Varying a nanobody against a Commensalibacter transcriptional regulator

The target was a helix-turn-helix transcriptional regulator from Commensalibacter, or possibly one domain of it: MNDKEENKITRFQKDYEKLLKKYNLGHVINPIIGFDLIALMANFSEREVRRRAKDSDFPPIYQMSYKNKGYKLHDVQQWIDSHKI

The starting binder was a nanobody of 124 residues: QVKLEESGGGSVQTGGSLRLTCAASGRNSKFGTMGWFRQAPGKEREFVSGINLLGIVAGYADSVKGRFTISRDNAKNTVDLQMNSLKPEDTAIYYCAARYGFPLSRDEDKYDYWGQGTQVTVSS

A model of the two together, with the target as the first chain:
Amino acid sequence: MNDKEENKITRFQKDYEKLLKKYNLGHVINPIIGFDLIALMANFSEREVRRRAKDSDFPPIYQMSYKNKGYKLHDVQQWIDSHKI
Amino acid sequence: QVKLEESGGGSVQTGGSLRLTCAASGRNSKFGTMGWFRQAPGKEREFVSGINLLGIVAGYADSVKGRFTISRDNAKNTVDLQMNSLKPEDTAIYYCAARYGFPLSRDEDKYDYWGQGTQVTVSS
């Protein structure tokens, strides 16, 4: 395992914990999520997710409060599955 | 070093139940996706089920649908496979597998880390 690969694994460990906390994963069913988690789910950059978000088949956006705007986790997964990513 | 350790295997009669647990431990042991594969004598290893840290399930092998349930406990860093209504055809070595990425996969080549396996034997 080279230094670049080890660094990526270490960053994933930190990102893992950050995302669990930010989205309260494991405690909230079907949370509203942003492009940061969508990018990780799809293995895309956030720029690529923003580009795909213009497509007519991309999941609908929801706004549950002033600061709680985004996409439903299950809709995003269904979208990913339909594109066989 | 990362370690995946399966437990809960053993012998059971047809119609019985077993619960397999895979515990991930060690440095860098938080995985985005984990799954179960199995290999029966003389057969290729096949996908059974998978689950990511979001709780999303990759589905089930057709031969186990309705009988097996995968679940994940992020706090314990474990993945379980509840196996009900067991049949002799379920006799195999069951392997836990894991990868750091979030994407689900049925392809064993996408999983970088593997347990040693646990034997499940179902007698008629």

The site was mostly helical. The nanobody's CDR1 loop lay along the target's Glu6, Ile9, Gln13 and Tyr16. CDR2 covered a hydrophobic patch that included the target's Leu25, Leu37, Met41 and Leu73, while CDR3 set two aromatic rings, Tyr100 and Phe102, against the target's Phe12. Numbering runs sequentially along each chain and follows no antibody scheme. All structures and outcomes here were predicted by computer, not measured in a lab.

The first variant, L53A in CDR2, scored above the starting design and became the running best. Leucine had rested on the target's Tyr16, Leu20 and Leu25, whereas alanine reached only Tyr16. In exchange, the binder's Arg72 and Phe102 both engaged that tyrosine, and its Lys30 formed a salt bridge with the target's Glu17. The smaller side chain may have let its neighbours settle closer.

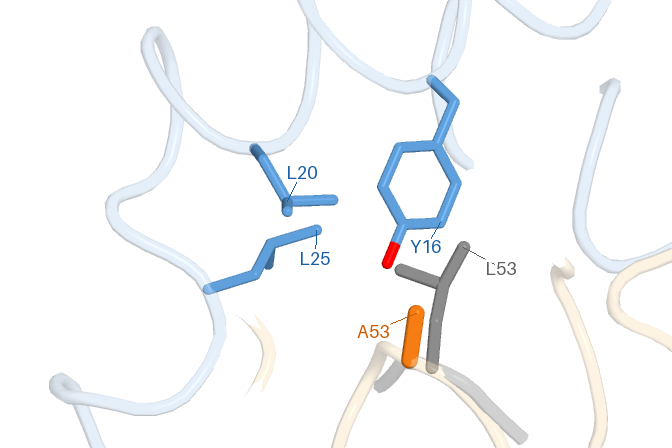
L53A beside Tyr16, Leu20 and Leu25, with the old side chain in gray, the new one in orange and these target residues in blue. Throughout, dashed lines are the polar contacts of just the one model drawn; some don't hold up in repeat predictions, and the text doesn't count them.

F31K in CDR1 scored far below the running best. Phenylalanine had only grazed the target's Phe12 and Tyr16, yet with lysine the nanobody could not be placed reliably. Such light contacts hardly explain the drop, although the ring may have supported the loop's shape.

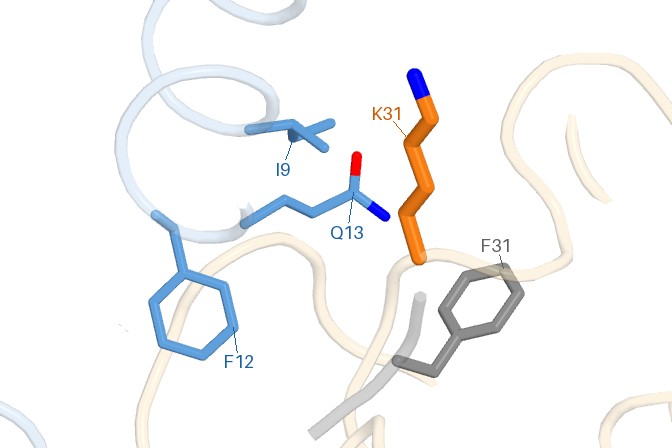
F31K with the target's Ile9, Phe12 and Gln13.

Pairing G32K in CDR1 with I56A in CDR2 also scored far below, and left the complex uncertain. Glycine had sat at the edge of the target's Phe12, and isoleucine had leaned on its Leu73 and Gln77. Crowding by lysine or lost packing with alanine could each have been responsible.

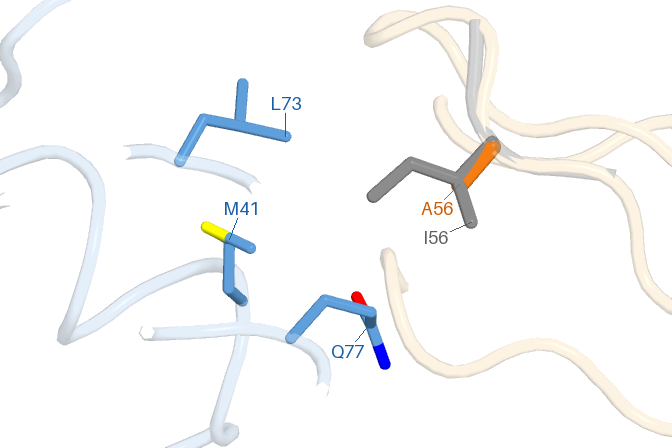
I56A laid onto the earlier design's pose, with the target's Met41, Leu73 and Gln77.

I56V with F102L in CDR3 scored below the running best. Valine, one carbon smaller than isoleucine, kept the target's Gln77 but lost Leu73. At position 102, leucine held the target's Leu40 and added Met41 but gave up Phe12 and Tyr16. Both substitutions preserved hydrophobic character, which suggests that reach or shape mattered too.

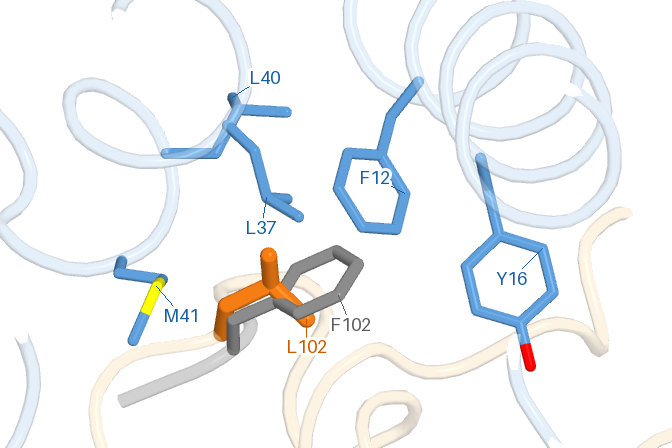
F102L among the target's Phe12, Tyr16, Leu37, Leu40 and Met41.

With K30W in CDR1 alongside F102L, the design scored far below, and no dependable pose emerged. Lysine had stretched along the target's Gln13 and Tyr16 and paired its charge with Glu17, which a bulky, neutral tryptophan cannot do. Since the previous variant still docked with F102L, suspicion falls on K30W, though it was never tried alone.

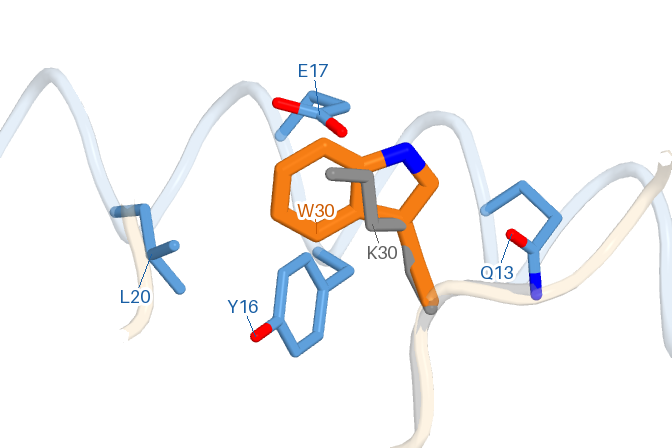
K30W laid onto the earlier design's pose, with the target's Gln13, Tyr16, Glu17 and Leu20.

The adjacent CDR3 substitutions F102Y and P103I scored far below the running best, again without a reliable pose. Phenylalanine had nestled against the target's Phe12, Tyr16 and Leu40, where an added hydroxyl might be costly to bury. Proline had only brushed the target's Leu40, Met41 and Asn43, but replacing it may have altered the loop.

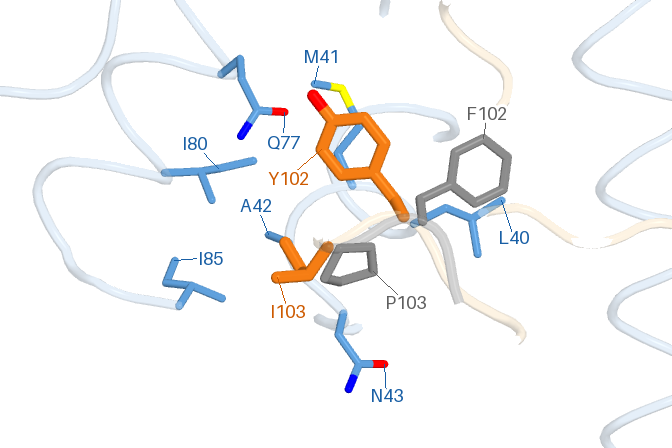
F102Y and P103I laid onto the earlier design's pose, with the target's Leu40, Met41, Ala42, Asn43, Gln77, Ile80 and Ile85.

L54F in CDR2 scored below the running best. The ring met the same target residues as leucine had: Leu25, Leu37, Met41 and Leu73. The binder's Asn52 even gained a hydrogen bond to the target's Gln77, and its Phe102 reached the target's Met41, so the contacts do not account for the decline.

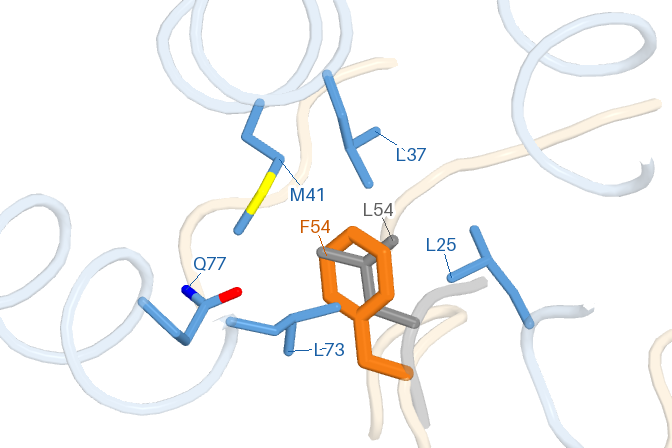
L54F with the target's Leu25, Leu37, Met41, Leu73 and Gln77.

A variant carrying F102H and Y113H, both in CDR3, scored far below and could not be positioned with confidence. Tyrosine had merely skimmed the target's Met1 and Ile9. The likelier problem was position 102, where a smaller, more polar ring would be a poorer partner for the target's Phe12, Tyr16 and Leu40.

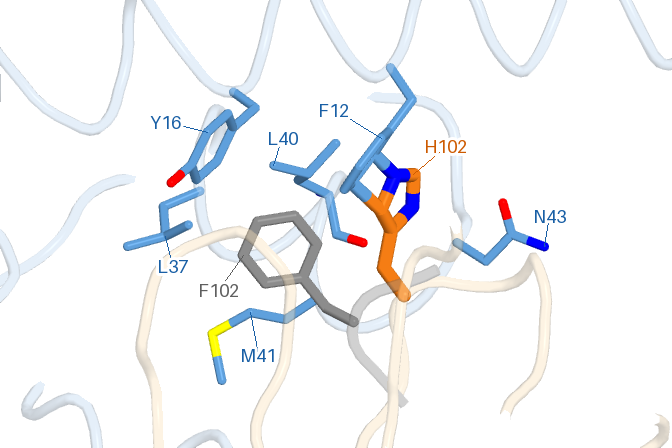
F102H with the target's Phe12, Tyr16, Leu37, Leu40, Met41 and Asn43.

Together, L54N, I56V, V57I and P103R scored far below the running best and yielded no trustworthy complex. The binder's Val57 and Pro103 had made little or no contact, whereas its Leu54 and Ile56 had covered the hydrophobic patch and its rim. Placing polar asparagine on that patch is a plausible cause, though it was not isolated.

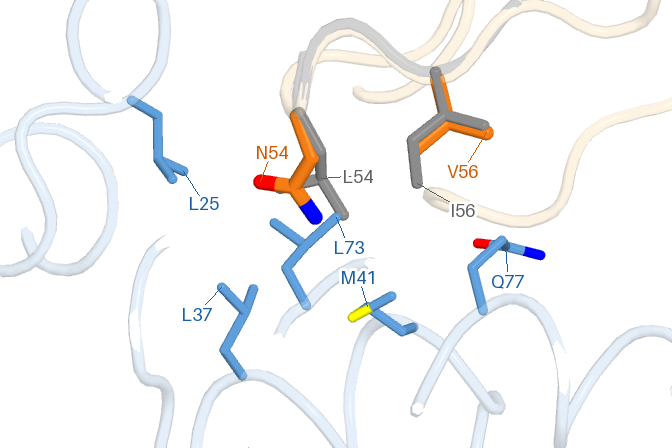
L54N and I56V laid onto the earlier design's pose, with the target's Leu25, Leu37, Met41, Leu73 and Gln77.

The combination of R27L, L54I, I56L and P103N likewise scored far below. Position 27 in CDR1 had no stable contact before or after. The binder's Ile54 missed the target's Leu37, perhaps because isoleucine branches closer to the backbone than leucine. Its Leu56 added the target's His74, and its Asn103 hydrogen bonded to the target's backbone at Ile85, but these gains did not rescue the variant.

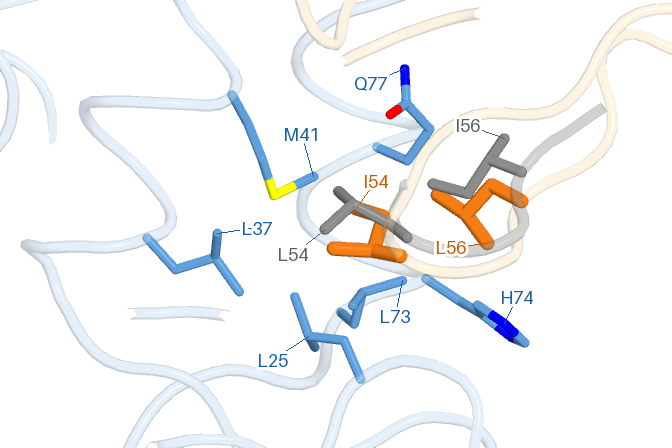
L54I and I56L with the target's Leu25, Leu37, Met41, Leu73, His74 and Gln77.

N28H in CDR1 and G55N in CDR2 scored above the running best, and both were carried forward with L53A. Histidine kept asparagine's contacts with the target's Ile9 and Gln13, reached Glu6 and hydrogen bonded to Thr10. A ring that can both pack and hydrogen bond seems suited to this partly polar helix face. Meanwhile the binder's Asn55 lightly touched the target's Gly26, and its Ile56 slipped off the target's Leu73. Either substitution could have supplied the gain.

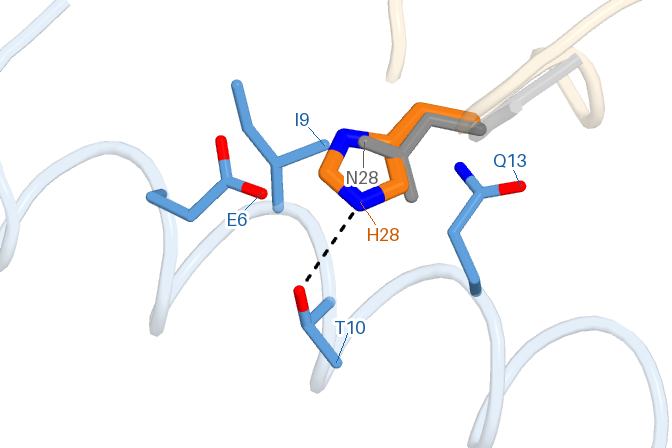
N28H with the target's Glu6, Ile9, Thr10 and Gln13.

Next came L54F, I56L, P103R and K110E, which scored far above the running best and were all kept. Phenylalanine covered the same hydrophobic patch as its predecessor, and leucine at 56 held the target's Gln77 while adding His74. The biggest change in contacts was at 103, where arginine lay along the target's Ile80, Asp81 and Lys84 and hydrogen bonded to the backbone of Lys84 and Ile85. Its long stem and donor-rich tip appear well matched to the end of the target chain. Position 110 in CDR3 made no lasting contact either way.

Elsewhere, the binder's Asn52 and Asn55 gained hydrogen bonds to the target's Gln77 and Gly26 backbone, respectively, while the binder's Lys30 lost its salt bridge. L54F, I56L and P103R had each appeared in lower-scoring variants, so their value probably depended on the surrounding sequence, and none can take sole credit.

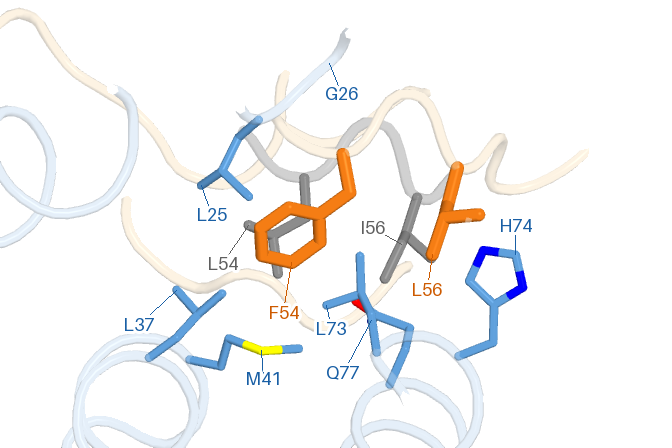
L54F and I56L with the target's Leu25, Gly26, Leu37, Met41, Leu73, His74 and Gln77.

The reversal F54L scored below this new running best. Leucine no longer reached the target's Leu37, and the binder's Asn74 and Arg103 lost hydrogen bonds to the target's backbone at Leu25 and Lys84, although the binder's Lys30 regained its salt bridge. Phenylalanine was therefore favored here after being disfavored earlier, perhaps because the nanobody now sat a little differently.

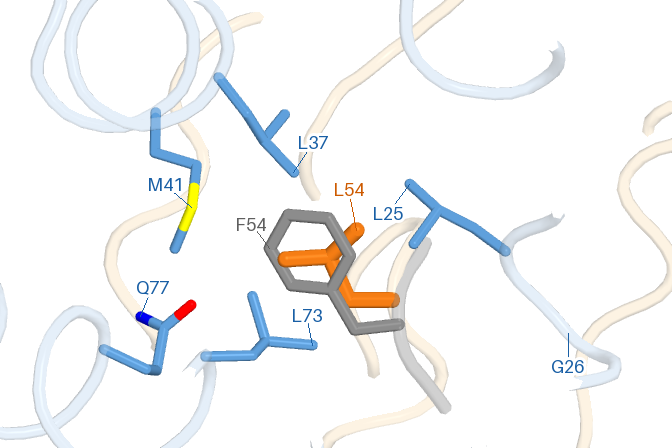
F54L with the target's Leu25, Gly26, Leu37, Met41, Leu73 and Gln77.

H28N, N52T, A53L and F54N jointly scored far below. The first two removed hydrogen bonds to the target's Thr10 and Gln77. Leucine at 53 recovered the target's Leu25, but asparagine at 54 kept only that residue of the hydrophobic patch. The binder's Leu56 and Leu104 also came away from the target's Gln77, suggesting a wider disturbance.

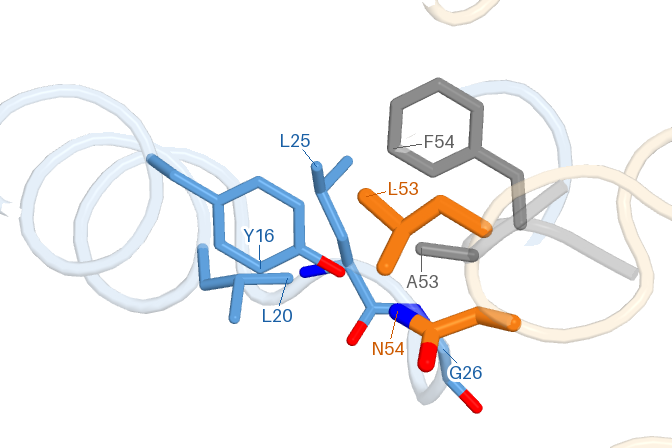
F54N and A53L, with the old binder laid onto the new pose, near the target's Tyr16, Leu20, Leu25 and Gly26.

Another variant, with G32P, F54L, Y100F and Y113K, scored far below the running best. Proline settled against the target's Phe12, but other CDR1 residues lost contacts with the target's Gln13, possibly because the loop had stiffened. Leucine again missed the target's Leu37. Phenylalanine at 100 lost tyrosine's hold on the target's Ile9 and Phe12, and lysine at 113 gave up a faint contact with Met1.

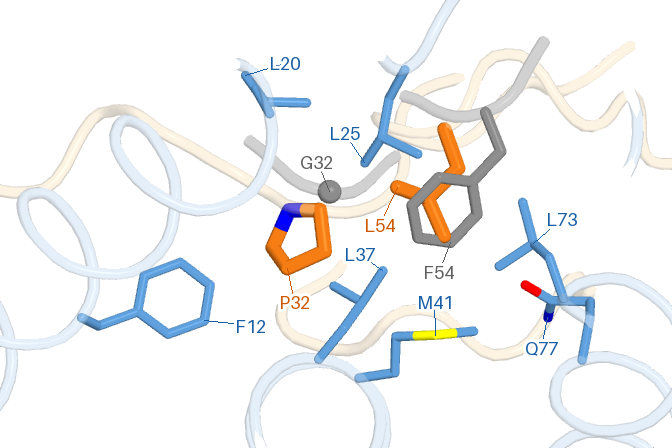
F54L and G32P with the target's Phe12, Leu20, Leu25, Leu37, Met41, Leu73 and Gln77.

L104Y in CDR3 scored far below as well. Leucine had fitted against the target's Gln77 and Asp81, with its own backbone hydrogen bonded to that aspartate. Tyrosine kept only a glancing contact with Asp81, and the binder's Asn55 and Asn74 lost their hydrogen bonds to the target's backbone. The larger ring may have nudged the whole interface out of place.

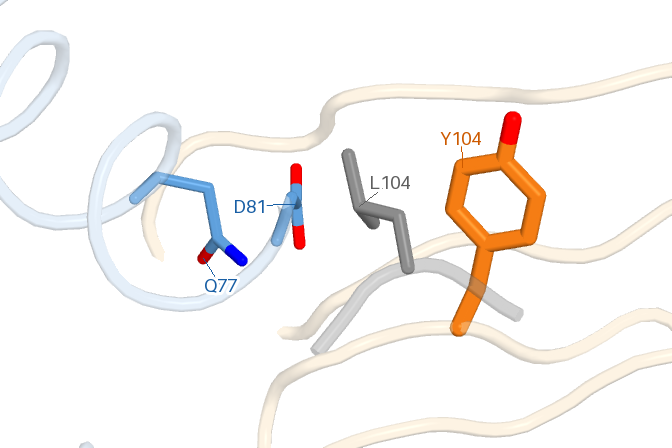
L104Y with the target's Gln77 and Asp81.

The best design overall carried N28H, L53A, L54F, G55N, I56L, P103R and K110E. It scored far above the start, with a confidently predicted interface: QVKLEESGGGSVQTGGSLRLTCAASGRHSKFGTMGWFRQAPGKEREFVSGINAFNLVAGYADSVKGRFTISRDNAKNTVDLQMNSLKPEDTAIYYCAARYGFRLSRDEDEYDYWGQGTQVTVSS

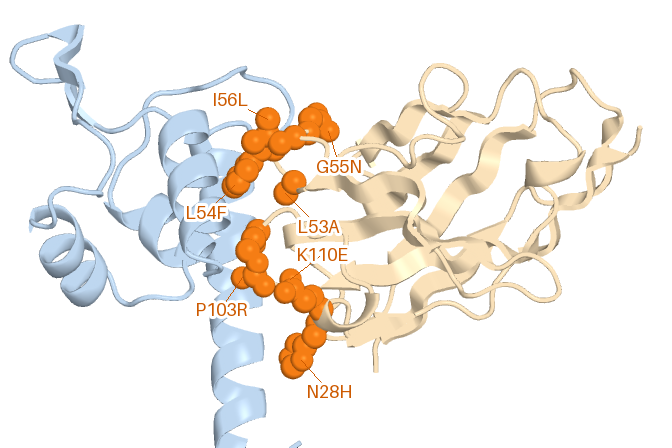
The final complex, with the target in pale blue, the binder in pale orange and the side chains that differ from the start as orange spheres.

Against this target, the predictions favor two hydrophobic anchors on the binder: Phe102 against the target's Phe12, Tyr16, Leu40 and Met41, and position 54 on its Leu25, Leu37, Met41 and Leu73. Leucine was preferred at 54 early on, and phenylalanine in the final sequence. Beside it, they favor a small alanine at 53 and an aliphatic residue such as leucine at 56.

Around that core, the favored binder set His28, Lys30 and Tyr100 along the target's first helix, ran Arg103 to the target's C-terminus, and kept Leu104 against the target's Gln77 and Asp81. Binder asparagines at 52, 55 and 74 supplied hydrogen bonds. Single substitutions argue against lysine at 31 and tyrosine at 104. With less certainty, because the changes came in groups, the predictions also disfavor asparagine at 54, a shorter side chain at 56, and replacing the binder's Lys30, Gly32 or Phe102.